Target, the Cyanophage baseplate Pam3 plug gp18 domain-containing protein from an unclassified Pseudomonas (possibly one domain of it): MTTKTLSLPSSYSYFTFQSSLGSNAYTFSFRWLTRFSYYVVSLYDSSGTPVFQGRGLHPGMDLLSGLQLGLGRLYLVGEPATVANLGMTNVLTWEY

Starting nanobody, numbered sequentially rather than by an antibody scheme: EVQLVESGGGLVQAGGSLRLSCVASGITLEGRQLAWYRQPPGNERDWVATIHNDIIVYADSVKGRFTVSRDNAKNTLYLQMNSLEPEDTATYYCWDYGSRIWGQGTLVTVSS

Computed backbone of the complex, before any changes:
């Protein structure tokens, strides 16, 4: 079992970035839902095709669950995310 | 049925130490994301620390004074609290993110 952490910026209610999971690049999209007080995450492959859209970012919940992609697990470790604390007291973790 | 039972709380002088335990039944703690929270009298529960495998993250207010550990053989999560301050007075709870259950809590009172 191998783990990699992905850096996340704080202070943005919406942002995107590109990072690899294994040998493939993906675009990550994070959006804060003010009404519900959590982020949702969407993931797109290098062709722009959605891998998943709008999954809630909660500690311990695997964002890749049920997709059967063979990419391992992707989840947040630490304090439940807010706009102010994202990437500071929590860390996005890829376990493969 | 999943249960989490905290123990080890008590009365301690400022500057002292306590070690809290959280014993689990119905689940195996190894591999799970687990946390300690605390609820000061008259206030809401505050996050203290999280452990998942080798990753441990602490609240700024407890860094350098508190240490989380897990004994997989005893299925027990620990919180070692050193250099205790009156502001650490609270009921301490363990939390399992997977099952979303709380323990009943253990009271820590730090006197000056």
């Amino acid at each position: 079992m191998t783990t990699k952490t992905l850096s996340l910026p704080s202070s943005y209610s919406y942002f995107t970035f590109q990072s690899s999971l294994g040998s493939n690049a993906y675009t990550f999209s994070f959006r804060w839902l003010t009404r519900f007080s959590y982020y949702v995450v969407s993931l797109y492959d290098s062709s722009g095709t959605p891998v998943f859209q709008g999954r809630g970012l909660h500690p311990g919940m695997d964002l890749l669950s049920g997709l059967q992609l063979g990419l391992g697990r992707l989840y947040l470790v630490g304090e439940p995310a807010t706009v102010a604390n994202l990437g500071m007291t929590n860390v996005l973790t890829w376990e493969y | 049925e999943v249960q989490l039972v905290e123990s080890g709380g008590g009365l301690v002088q400022a500057g002292g130490s306590l070690r809290l335990s959280c014993v689990a039944s119905g689940i195996t703690l190894e591999g799970r994301q687990l946390a300690w929270y605390r609820q000061p009298p008259g206030n809401e529960r505050d996050w203290v620390a999280t452990i998942h495998n080798d990753i441990i993250v602490y609240a700024d207010s407890v860094k350098g004074r508190f240490t989380v550990s897990r004994d997989n053989a005893k299925n027990t999560l620990y919180l070692q609290m050193n250099s205790l301050e009156p502001e650490d007075t609270a009921t301490y709870y363990c939390w399992d993110y997977g099952s979303r259950i709380w323990g009943q809590g253990t009271l820590v009172t730090v006197s000056s």

The site spans target strand residues Tyr75 to Val77 and Thr93, with loop residues Pro59, Gly78, Glu79 and Thr89. The nanobody meets it with Gln33 in CDR1, framework Trp47, Thr50, His52, Ile55 and Val57 in CDR2, and Tyr97 in CDR3. Every structure and outcome here is computed, and no binding has been measured. Each variant is compared with the baseline, the best design up to that point.

The first substitution, p.Gln33Val, replaces a CDR1 glutamine that lies against target Pro59 and Val77 and hydrogen-bonds to the backbone of Leu76 and Gly78. The variant scores below the baseline. It has no reliable predicted placement, probably because valine's short, nonpolar side chain cannot make those bonds.

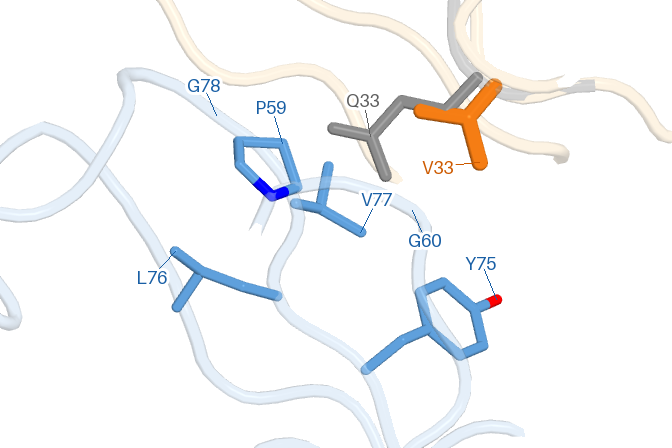
p.Gln33Val near target Pro59 and Leu76 to Gly78, with the old side chain gray, the new one orange and target residues blue. Only one of the repeated predictions is pictured each time, with dashes for its possible hydrogen bonds; the discussion ignores those that don't recur across predictions.

In CDR2, p.Thr50Leu changes a threonine resting on target Gly78. This scores far below the baseline, and the binding mode becomes uncertain. Glycine lets a partner come right up to the backbone, so there may be no room for leucine.

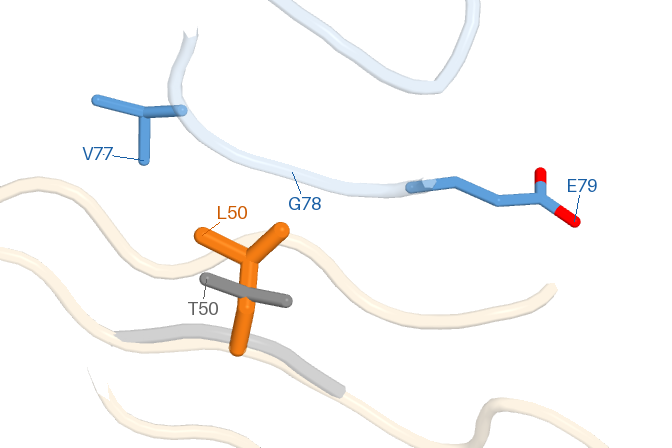
p.Thr50Leu laid onto the baseline pose, beside target Val77, Gly78 and Glu79.

Binder Asn53, in CDR2, only grazes target Tyr75 and Glu95. With p.Asn53Tyr, the variant scores level with the baseline and is not kept. The tyrosine reaches target Met1 and Glu95, but these seemingly peripheral contacts bring no net gain.

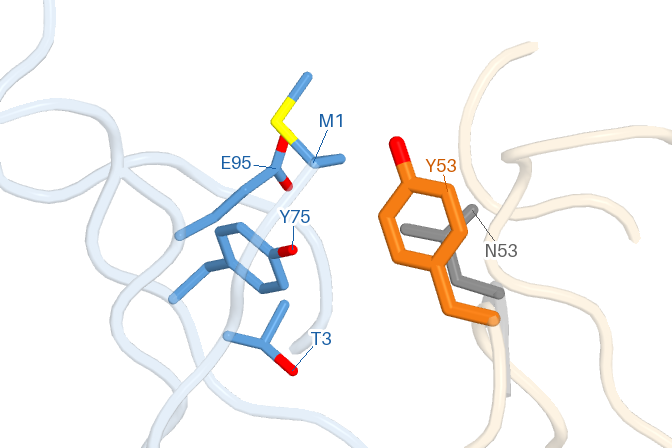
p.Asn53Tyr with target Met1, Tyr75 and Glu95.

p.Gln33Arg returns to the glutamine bonded to the backbone of target Leu76 and Gly78. The result falls far below the baseline, without a dependable pose. Arginine can donate hydrogen bonds, but it is longer and charged; together with the valine result, this suggests that glutamine's reach and neutral amide both matter.

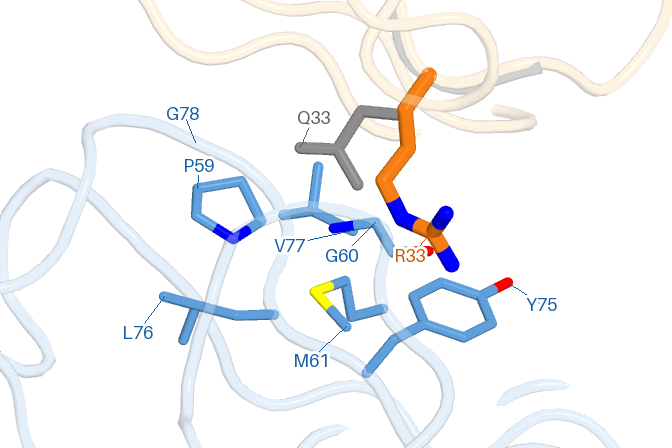
p.Gln33Arg laid onto the baseline pose, near target Pro59 and Leu76 to Gly78.

At CDR2 Ile55, which contacts target Val77 and Thr93, the substitution is p.Ile55Lys. It scores far below the baseline. No convincing complex emerges, plausibly because a flexible, charged chain covers the valine poorly.

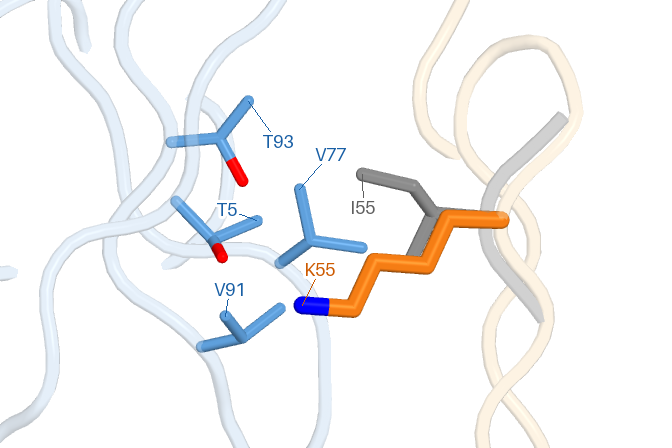
p.Ile55Lys laid onto the baseline pose, near target Val77 and Thr93.

p.Tyr97Trp enlarges the CDR3 ring that sits against target Pro59. The variant scores above the baseline and replaces it. Tryptophan keeps Pro59 and also reaches Pro80. Proline rings stack well against aromatic faces, and the broader indole likely helps by spanning both.

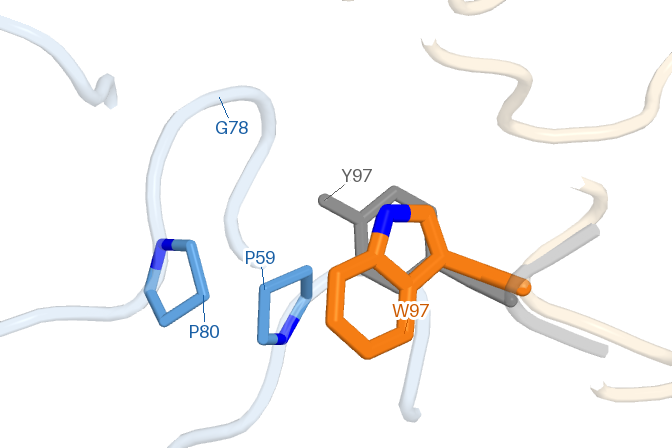
p.Tyr97Trp with target Pro59, Gly78 and Pro80.

p.Asn53Gly removes the binder side chain that brushes target Tyr75 and Glu95. This one comes in below the baseline. Glycine makes no lasting contact and may loosen the loop. Since tyrosine is tolerated here, having a side chain may matter more than its identity.

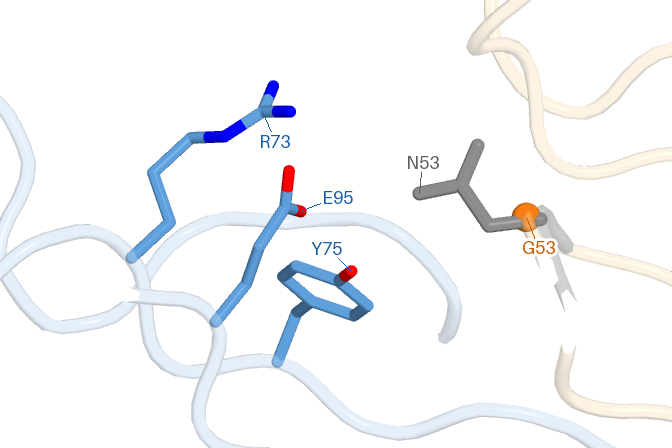
p.Asn53Gly near target Arg73, Tyr75 and Glu95.

CDR1 Arg32 has no consistent contact with the target. Its substitution, p.Arg32Asn, scores above the baseline and is carried forward alongside Trp97. The asparagine makes no steady contact either, though binder Asn53 gains a hydrogen bond to target Tyr75. The effect is presumably indirect, and the contacts do not reveal how it arises.

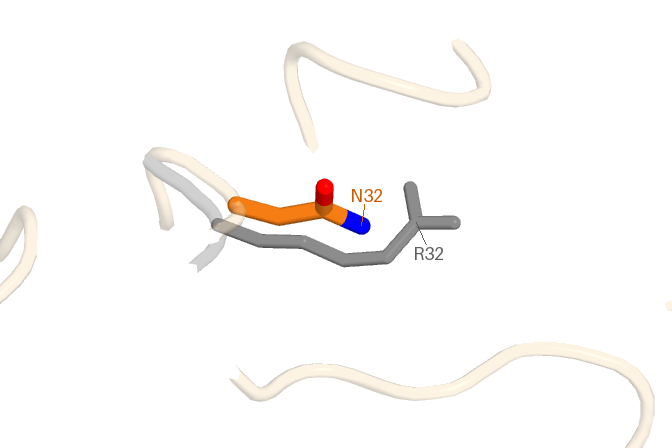
p.Arg32Asn, with no target residue close enough to draw.

p.Val57Ser alters a CDR2 valine nestled against target Val77, Gly78 and Thr89. The variant drops far below the baseline and cannot be placed with confidence. Serine is smaller and polar, so it probably leaves this largely nonpolar patch underfilled.

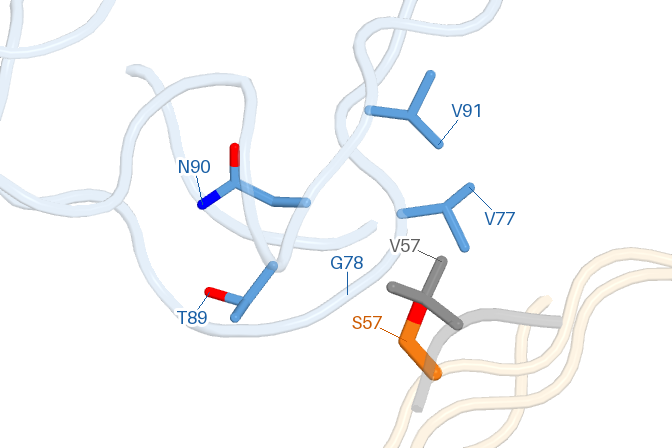
p.Val57Ser near target Val77, Gly78 and Thr89.

p.Ile55Phe puts an aromatic ring where the binder's isoleucine meets target Val77 and Thr93. It scores far below the baseline, and the pose is unresolved. Hydrophobicity alone appears insufficient: like lysine, phenylalanine lacks isoleucine's compact, branched shape.

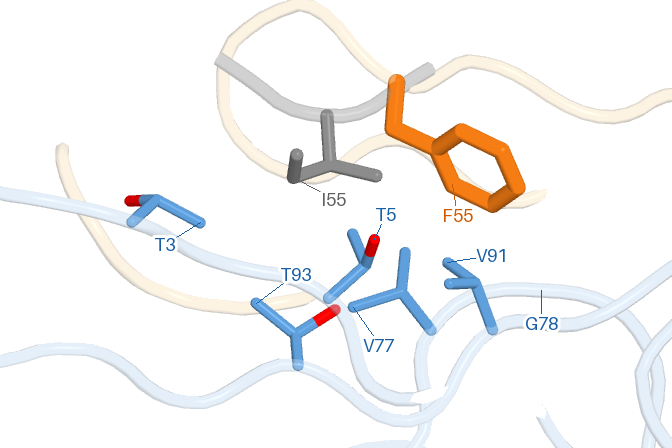
p.Ile55Phe near target Val77, Val91 and Thr93.

Binder Thr50, still against target Gly78, is next changed by p.Thr50Phe. Far below the baseline is where this variant scores. As with leucine, no trustworthy pose is found, consistent with a space too tight for a large side chain.

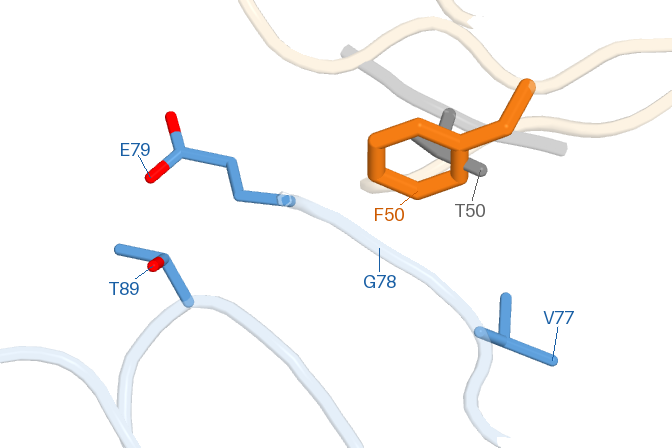
p.Thr50Phe beside target Gly78, Glu79 and Thr89.

p.Val57Ala trims the binder valine that touches target Val77, Gly78 and Thr89. The variant ends up far below the baseline, its placement uncertain. Alanine is nonpolar, so lost bulk, more than added polarity, is the likely fault it shares with serine.

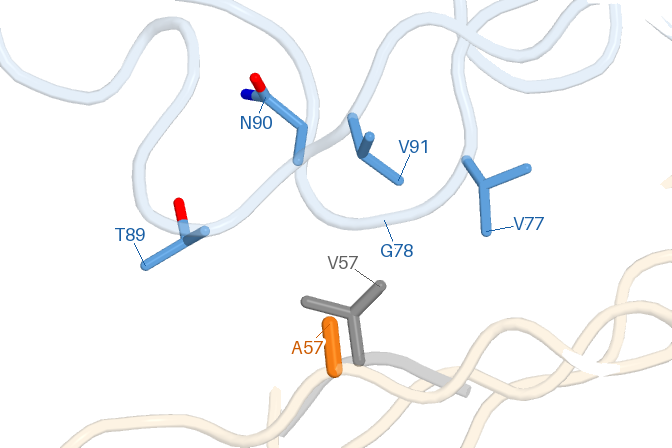
p.Val57Ala near target Val77, Gly78 and Thr89.

p.Thr50Ser takes a methyl group from the binder residue facing target Gly78. It scores far above the baseline and joins Asn32 and Trp97 in the new one. Serine keeps the contact and adds a hydrogen bond to the Gly78 backbone. Threonine has a hydroxyl too, so shedding the methyl probably lets that group settle into bonding position, in a space that also seems too small for leucine and phenylalanine.

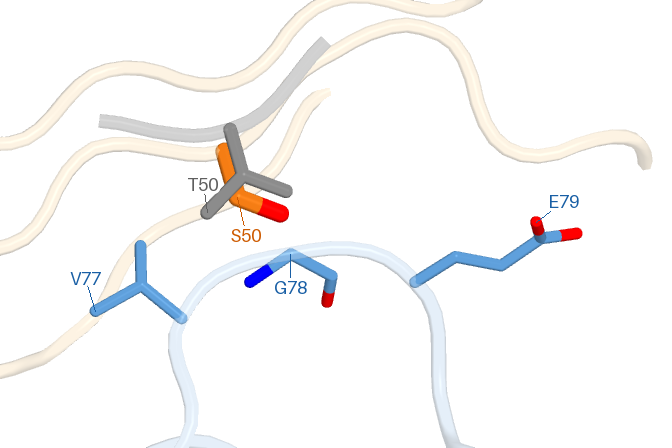
p.Thr50Ser with target Val77, Gly78 and Glu79.

In CDR3, p.Arg100Leu replaces an arginine in marginal contact with target His58. The variant scores about even with the baseline, which stays. Leucine holds no steady contact, suggesting that this position contributes little.

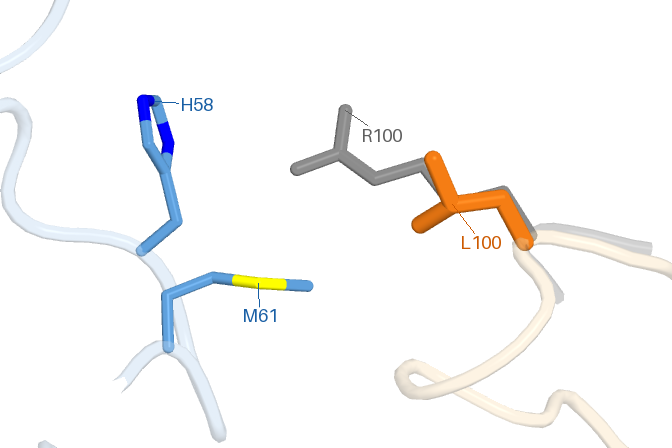
p.Arg100Leu near target His58 and Met61.

p.Trp97His shrinks the binder ring that spans target Pro59 and Pro80. The outcome is below the baseline. Histidine keeps only Pro59, as tyrosine did, which supports the idea that tryptophan's advantage lies in reaching both prolines.

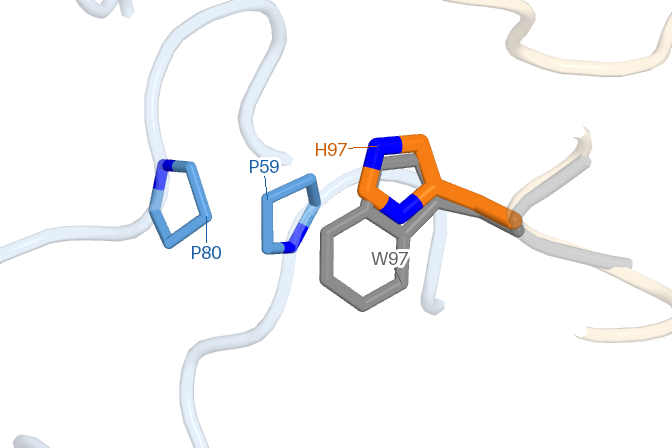
p.Trp97His with target Pro59 and Pro80.

CDR2 His52 lies against target Tyr75 and Val77, and p.His52Trp enlarges its ring. This variant scores far below the baseline. Tryptophan touches the same residues, while binder Ile55 picks up target Thr93 and binder Gln33 loses target Gly60. The extra bulk may shift the interface, though these small changes do not fully explain so large a drop.

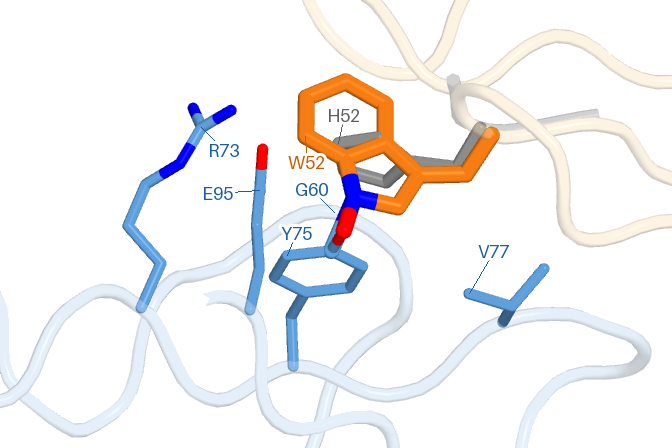
p.His52Trp with target Gly60, Tyr75 and Val77.

p.Val57Lys substitutes the binder valine that covers target Val77, Gly78 and Thr89. It scores far below the baseline and yields no credible pose. A long, charged chain seems to fit no better than the smaller residues, pointing to a need for valine's size and nonpolar character together.

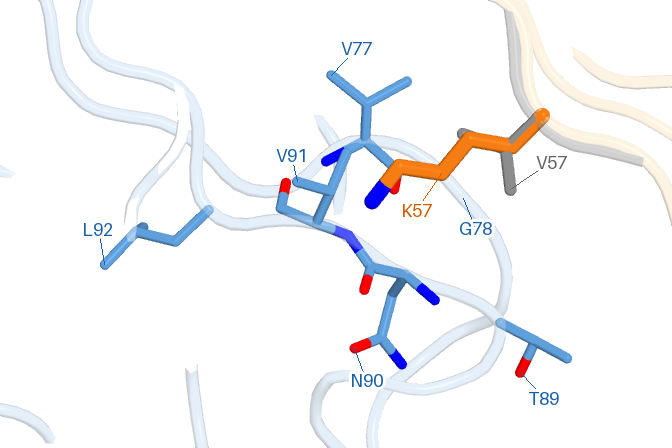
p.Val57Lys laid onto the baseline pose, near target Val77, Gly78 and Thr89.

The best design is p.Arg32Asn + p.Thr50Ser + p.Tyr97Trp, which scores far above the starting nanobody and has a confidently predicted interface.

Its sequence: EVQLVESGGGLVQAGGSLRLSCVASGITLEGNQLAWYRQPPGNERDWVASIHNDIIVYADSVKGRFTVSRDNAKNTLYLQMNSLEPEDTATYYCWDWGSRIWGQGTLVTVSS

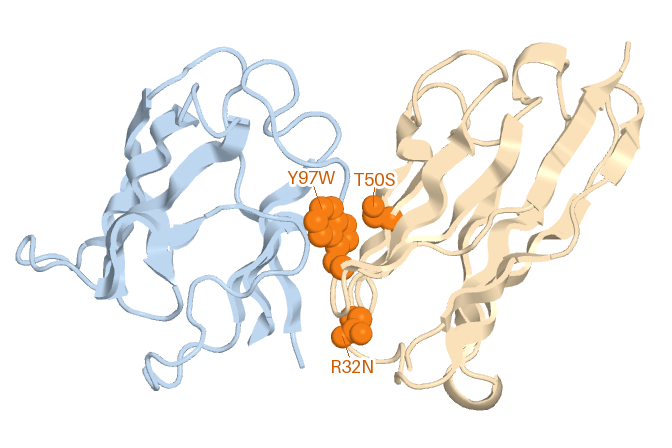
The final complex, with the target pale blue, the binder pale orange and the side chains that differ from the start as orange spheres.

The predictions favor a binder that fits closely around target Leu76, Val77 and Gly78 and hydrogen-bonds to the backbone there. On the binder, that means glutamine at 33 and a small hydroxyl side chain, serine, at 50. Branched aliphatic residues, Ile55 and Val57, cover target Val77, and the modest ring of His52 meets target Tyr75 and Val77. Position 97 is where a larger side chain pays, with tryptophan spanning target Pro59 and Pro80. Framework Trp47 contacts target Gly78, Glu79 and Thr89, but its importance is untested.

The binder's periphery looks more forgiving. Asn53, which in the final model touches target Met1 and hydrogen-bonds to Glu95, could earlier be exchanged for tyrosine without loss. Position 100 accepts leucine, and asparagine is preferred to arginine at 32 without a steady contact of its own. The predictions argue against added bulk at 50 or 52, an aromatic ring at 55, smaller residues at 57 or 97, valine at 33, glycine at 53, and long, positively charged side chains at 33, 55 or 57.